# A nanobody against a Thoeris anti-defense 2-like protein

A tryptophan sits on a loop of the target, a Thoeris anti-defense 2-like domain-containing protein, at a site built mostly of loops. A nanobody directed at this site was edited repeatedly, each design starting from the running best. No binding was measured, and every structure and outcome here is a prediction.

Target: MNFGKAIEKLKQGYKVKRAGWNGKGIFIALKKASKDEAMTHDYIYIDTTGLQTTNSDAPLDRVPWLASQTDMLSEDWELV

Starting nanobody: EVQLVESGGGLVQAGGSLRLSCVASGITLEDRLVAWYRQPPGNERDWVATIYYGMISYADSVKGRFTVSRDNAKNTLYLQMNSLEPEDTATYYCWDLFEQIWGQGTLVTVSS

The predicted pose of the binder on its target:
Amino acid sequence: MNFGKAIEKLKQGYKVKRAGWNGKGIFIALKKASKDEAMTHDYIYIDTTGLQTTNSDAPLDRVPWLASQTDMLSEDWELV
Amino acid sequence: EVQLVESGGGLVQAGGSLRLSCVASGITLEDRLVAWYRQPPGNERDWVATIYYGMISYADSVKGRFTVSRDNAKNTLYLQMNSLEPEDTATYYCWDLFEQIWGQGTLVTVSS
Repeated sequence: MNFGKAIEKLKQGYKVKRAGWNGKGIFIALKKASKDEAMTHDYIYIDTTGLQTTNSDAPLDRVPWLASQTDMLSEDWELV
Repeated sequence: EVQLVESGGGLVQAGGSLRLSCVASGITLEDRLVAWYRQPPGNERDWVATIYYGMISYADSVKGRFTVSRDNAKNTLYLQMNSLEPEDTATYYCWDLFEQIWGQGTLVTVSS
């Protein structure tokens, strides 16, 4: 799917990834703002905590996601 | 094809400094989670530092001595190593999380 459709899926609560990411188990998701969190607006984050890797010291985290030109123009977005 | 190529390694005396480079091709480093690792002779690879956009973290053993930076125009990641110690002797690698690829490494030897 293209990036526009990927954004629609994120707003519906789905997790999405690019098929071209060789790092399996990573995805982006939308987090809705809530009173129990510091963030006052919805945001998109990348989750690397499920990365399938032979690198035992891989930096695994959840951080705010920034879309690149490459990501926005890609058509290989898919549901997780 | 995606490649990472490290350079800038060499022989240096304890207390000296070196700057390592990791040049990427086939990907743009700006939007990648990229990390430096090192492999001491006869040992496993150890994490050194990570950069993702402006978020940088360091292993405790190198904090205050090593600095990561990125030049997006040159598609290059740097590791500035100061106050080098003999235990910093290793082959240094860069690694990209999204591609799951390593560079070939650059050897740093710190002599007493």

Numbering is sequential along each chain, with no antibody scheme applied. The tryptophan, target W21, lay with target I26 and I46 against the binder's CDR3. CDR2 reached the target's P59 to L66 stretch, CDR1 approached target S68, and the framework met target N55 and D57.

## CDR3 and CDR2

The first design was T50V/F98Y/E99L. Binder T50 had touched target P59. Binder F98 had rested on target W21, I26 and I46, pairing its backbone with N22 and G23, while binder E99 hydrogen-bonded to target N22. Given these edits, the binder was predicted to bind worse. No reliable pose emerged. A hydroxyl added among hydrophobic residues could have been costly, but the edits cannot be separated.

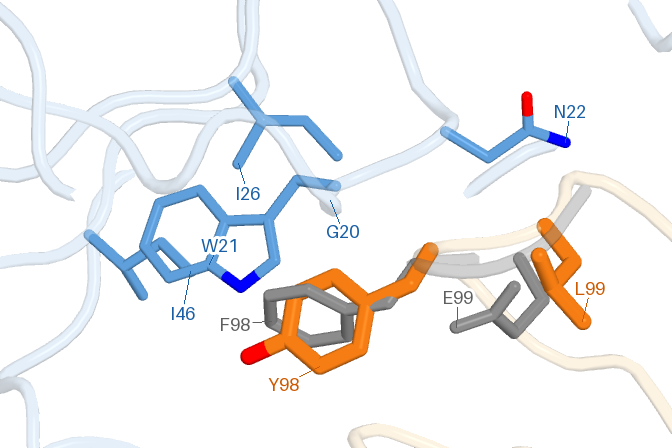
F98Y and E99L near target W21, N22, I26 and I46, with old side chains gray, new ones orange and target residues blue. These views use one predicted model apiece and draw its polar contacts as dashes; a bond that most other predictions lack is treated as absent in the text.

In Y53L/E99G, the binder gave up the glutamate and a tyrosine that had touched target L66 and hydrogen-bonded to its backbone. The variant's computed affinity seemed about the same as that of the running best. Binder L53 still contacted L66, and G99 reached target N22 through its backbone, although binder F98 lost its bond to target G23. Apparently neither original side chain was essential. The starting design stayed.

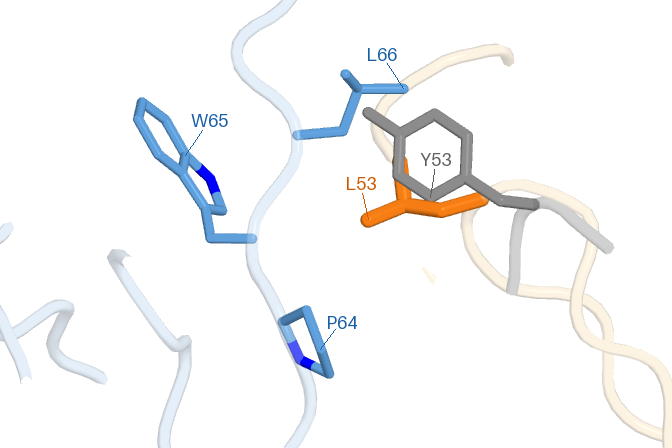
Y53L beside target P64, W65 and L66.

E30D/Y52M/G54A replaced binder Y52, which had leaned on target I46 and V63, and two residues with no steady contact. Carrying these edits, the binder was improved in predicted binding and became the running best. Its M52 lay against target P59, D61 and V63, while D30 and A54 stayed unengaged. Binder Y53 lost its hydrogen bond but gained contact with target V63 and W65, and binder L97 reached target P59. A flexible methionine may have let its neighbours settle, though it was not tested alone.

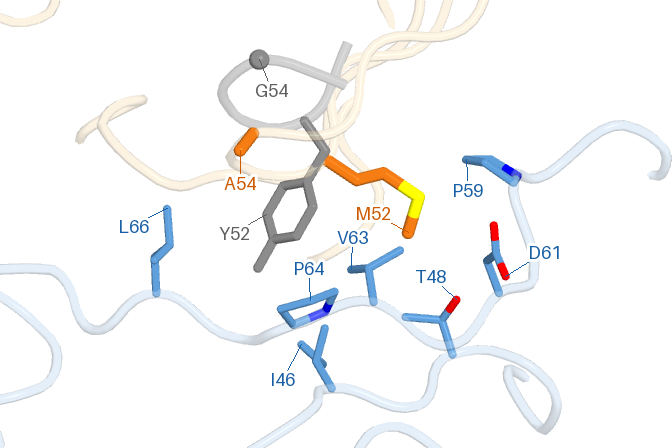
Y52M and G54A with target I46, P59, D61 and V63.

T50K/M52I altered that methionine and the threonine beside target P59. Modelled binding suffered, and the edits were dropped. With no trustworthy pose, I can only suggest that a long, charged lysine suited the proline poorly, or that branched isoleucine could not follow methionine's path.

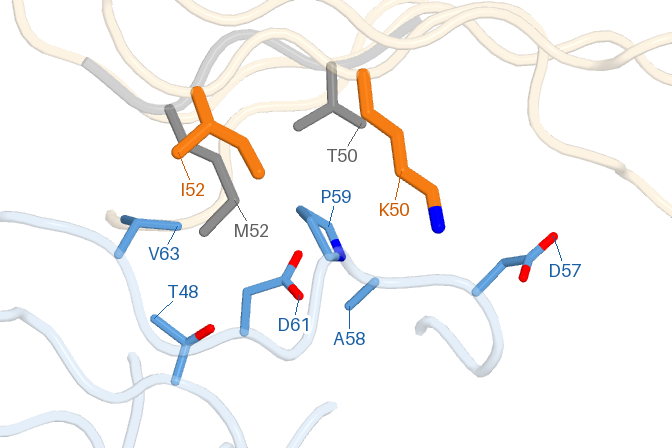
T50K and M52I near target D57, P59, D61 and V63.

## CDR1 and the hydrophobic patch under CDR3

D31L/L97F changed binder D31, which had touched target S68, and binder L97, which had nestled among target I26, T48, L51 and P59. For this variant, predicted affinity fell relative to the running best, which was kept. The binder could not be placed with confidence. Phenylalanine preserves hydrophobicity but changes shape, which may have mattered here.

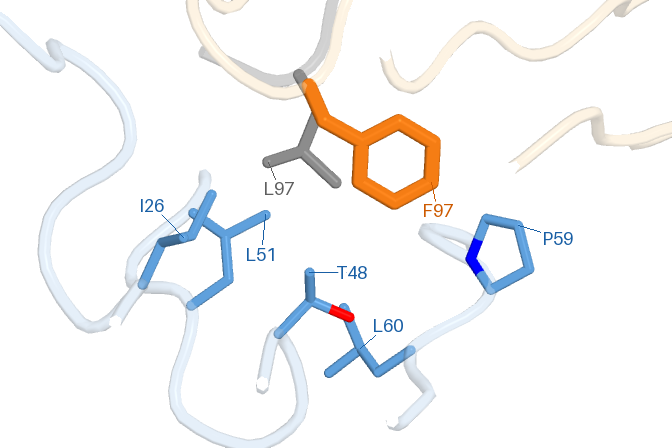
L97F among target I26, T48, L51 and P59.

D30L/Y53G/L97R replaced the same leucine, the unengaged binder D30, and binder Y53, which had spread across target I46, V63, W65 and L66. With these edits, the binder was expected to bind far worse, and they were discarded. There was no dependable pose. Glycine removes a whole packing side chain and arginine brings charge to a largely nonpolar patch, so either could have contributed.

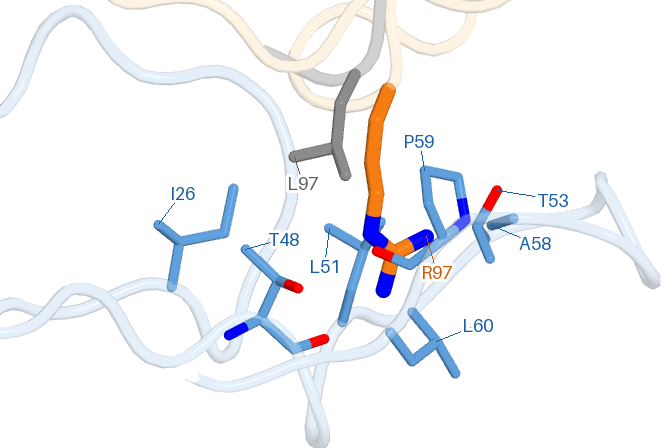
L97R near target I26, T48, L51 and P59, with the variant laid onto the earlier design's pose.

D30Y/D31W put aromatics in place of both CDR1 aspartates, of which only D31 had touched the target, at S68. Computed affinity appeared lower than that of the running best, which stood. No convincing pose was found. Two large rings together may have crowded this polar edge.

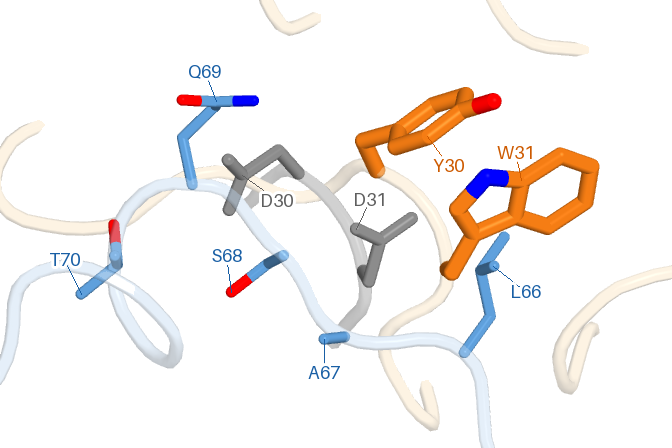
D30Y and D31W near target L66, A67, S68 and Q69.

D31F/Y53M again replaced the aspartate against target S68, along with the tyrosine on target I46, V63, W65 and L66. The binder carrying this pair was improved in modelled binding and took over as the running best. Its M53 kept all those partners, while F31 made no steady contact. Binder R32 gained a salt bridge to target D71, and binder L97 lost touch with target P59. Removing a negative charge may have helped CDR1 approach D71, but the earlier losing designs had removed it too, so that cannot be the whole explanation.

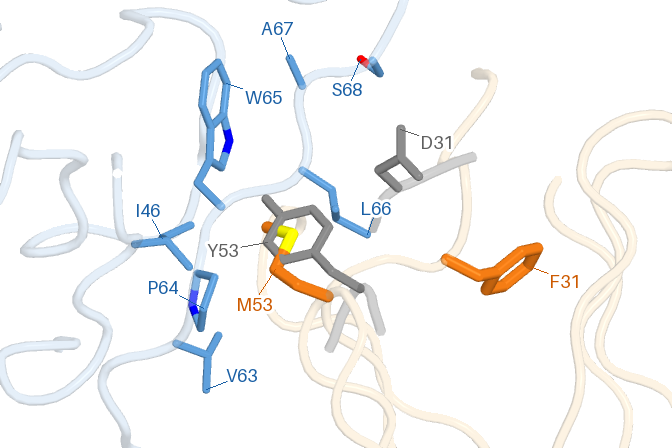
D31F and Y53M with target I46, V63, W65, L66 and S68.

L97F/F98S changed adjacent CDR3 residues: the leucine on target I26, T48 and L51, and the phenylalanine on target W21, I26 and I46. Predicted binding suffered severely, and neither edit was kept. The complex had no reliable pose. Serine cannot cover a hydrophobic surface as a ring does, and a ring one position earlier apparently did not compensate.

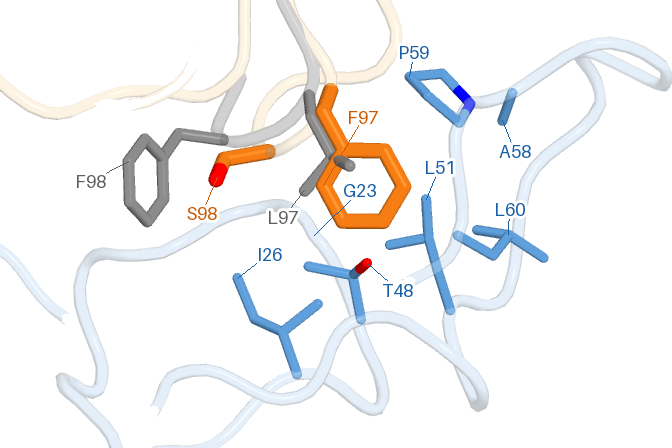
L97F and F98S near target G23, I26, T48 and L51, with the variant laid onto the earlier design's pose.

R32H/L97G removed that leucine's side chain and replaced binder R32, which had bonded to target D71 and the L66 backbone. Computed affinity fell, leaving the running best in place. Binder H32 made no steady contact, and G97 only grazed target G23, I26 and L51. Binder D30 picked up target S68 and F31 picked up L66, while M52 left P59. Histidine, shorter and mostly neutral, probably could not replace arginine, and glycine offered little to bury.

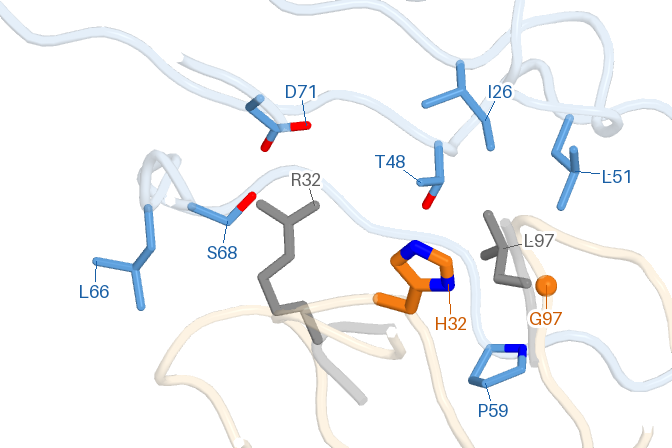
R32H and L97G with target I26, L51, L66 and D71.

I27Q/L33I changed binder I27, which had no steady contact, and binder L33, which had just brushed target I46 and T48. Given these edits, the binder was predicted to bind better, and it became the running best. Its I33 now sat against target I46, while Q27 remained unengaged. Binder D30 hydrogen-bonded to target S68 and R32 also touched it; binder L97 regained target P59 as M52 lost it. Isoleucine's branching plausibly fitted better, though Q27 may have contributed indirectly.

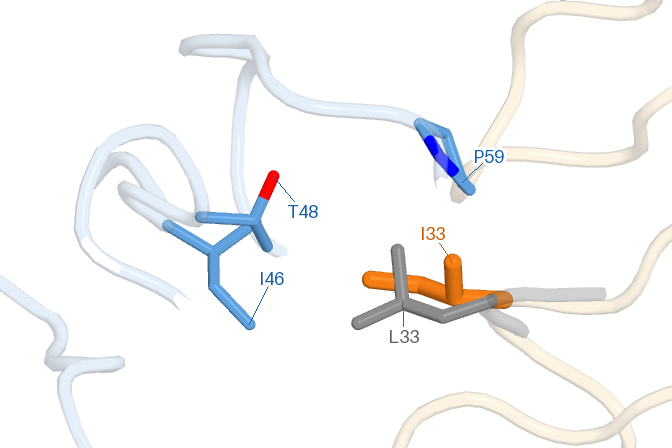
L33I beside target I46, T48 and P59.

D30R/L97V replaced the aspartate now bonded to target S68, close to the like-charged D71, and shortened the leucine on target I26, T48, L51 and P59. Predicted affinity came out far below that of the running best, and the pair was dropped. Binder R30 scarcely reached S68, and V97 kept only L51 and P59. Binder I33 gained target P59, but R32 lost L66, S68 and its salt bridge. Valine seemed too short, and the added positive charge may have unsettled R32.

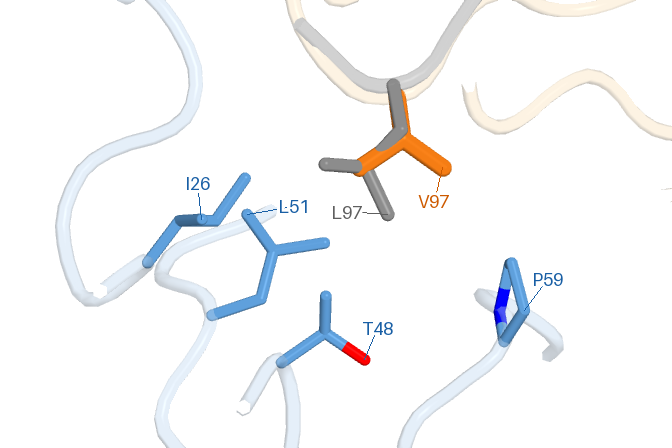
L97V among target I26, T48, L51 and P59.

## The tryptophan loop and the central face

F98N/E99H/Q100M rewrote the stretch facing the target's W21 loop. Binder F98 had covered target W21, I26 and I46, E99 had bonded to N22, and Q100 had touched N22 and G23 while hydrogen-bonding to T53. This binder was heavily impaired in predicted binding and was set aside. It had no credible pose. Losing the ring was a likely cause, but methionine also lacks glutamine's hydrogen-bonding amide.

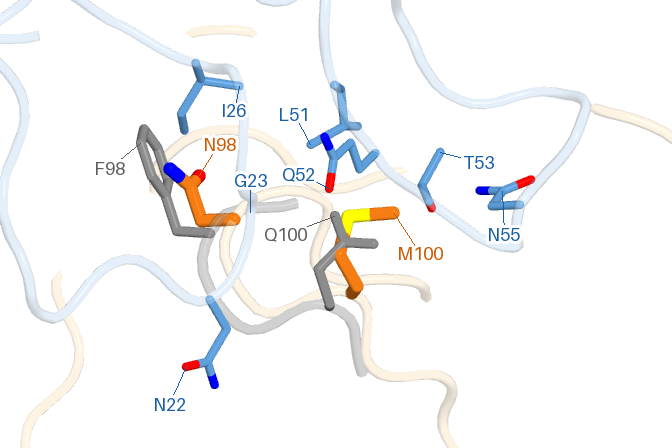
F98N and Q100M near target N22, G23, I26 and T53, with the variant laid onto the earlier design's pose.

L97V/Q100N shortened both the leucine in the target's I26 and L51 patch and the glutamine bonded to target T53. Modelled binding suffered greatly, so the running best stayed. The pose was uncertain. Each edit preserved chemistry while removing one carbon, which suggests that reach mattered at one or both positions.

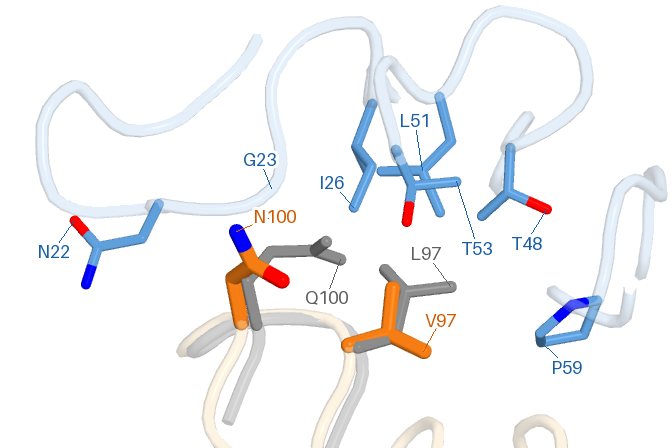
L97V and Q100N with target N22, I26, L51 and T53.

T50W/L97F enlarged binder T50, on target P59, and binder L97, on target I26, T48, L51 and P59. Predicted affinity fell steeply, and the variant was not kept. Both rings nevertheless retained the old partners, and binder M52 regained P59. The contacts do not explain the loss; crowding is one possibility.

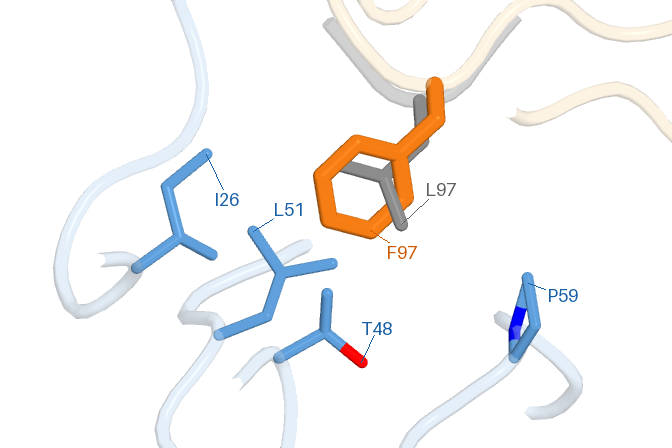
L97F against target I26, T48, L51 and P59.

R32H/M52Y/E99D replaced binder R32, on target L66, S68 and D71; binder M52, on target T48, D61 and V63; and binder E99, bonded to target N22. With these edits, the binder was expected to bind far worse, and they were rejected. Its H32 again made no steady contact, and D99 kept only the backbone bond to N22. Binder Y52 touched target I46 and V63 and bonded to the P64 and L66 backbones. Elsewhere, small gains came with the loss of binder D30's bond to target S68 and M53's contact with target I46. The new bonds apparently did not offset such losses, the salt bridge among them.

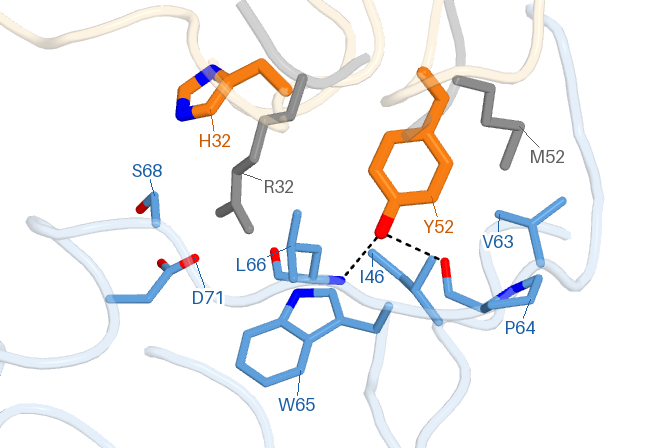
R32H and M52Y with target I46, V63, P64, L66 and D71.

## The assembled interface

The best design overall carried I27Q/E30D/D31F/L33I/Y52M/Y53M/G54A. It had a confidently modelled interface and was predicted to bind far better than the start.

Final nanobody: EVQLVESGGGLVQAGGSLRLSCVASGQTLDFRIVAWYRQPPGNERDWVATIMMAMISYADSVKGRFTVSRDNAKNTLYLQMNSLEPEDTATYYCWDLFEQIWGQGTLVTVSS

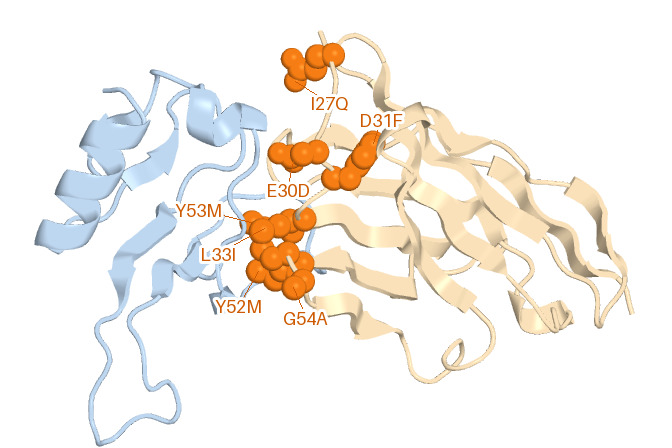
The whole final complex, with the target pale blue, the binder pale orange and side chains that differ from the start as orange spheres.

## What the target wants

Since edits always came in groups, single-position preferences are inferences. The predictions favor a hydrophobic centre, with binder L97 on target I26, T48, L51 and P59, and binder F98 on target W21, I26 and I46. Every design that changed either was predicted to bind worse. They also favor flexible methionines at binder 52 and 53 around target V63, isoleucine at binder 33 against target I46, and a small threonine at binder 50 beside target P59.

At the rim, they favor binder R32 paired with target D71, D30 bonded to target S68, and Q100 reaching target T53. Binder 99 seemed more forgiving, since its backbone could hold target N22. Binder Y37, W95 and W102, around target N55, were never edited. The predictions argue against charge or a change of size at binder 97, polar replacements at 98, long or bulky residues at 50, and giving up the arginine at 32.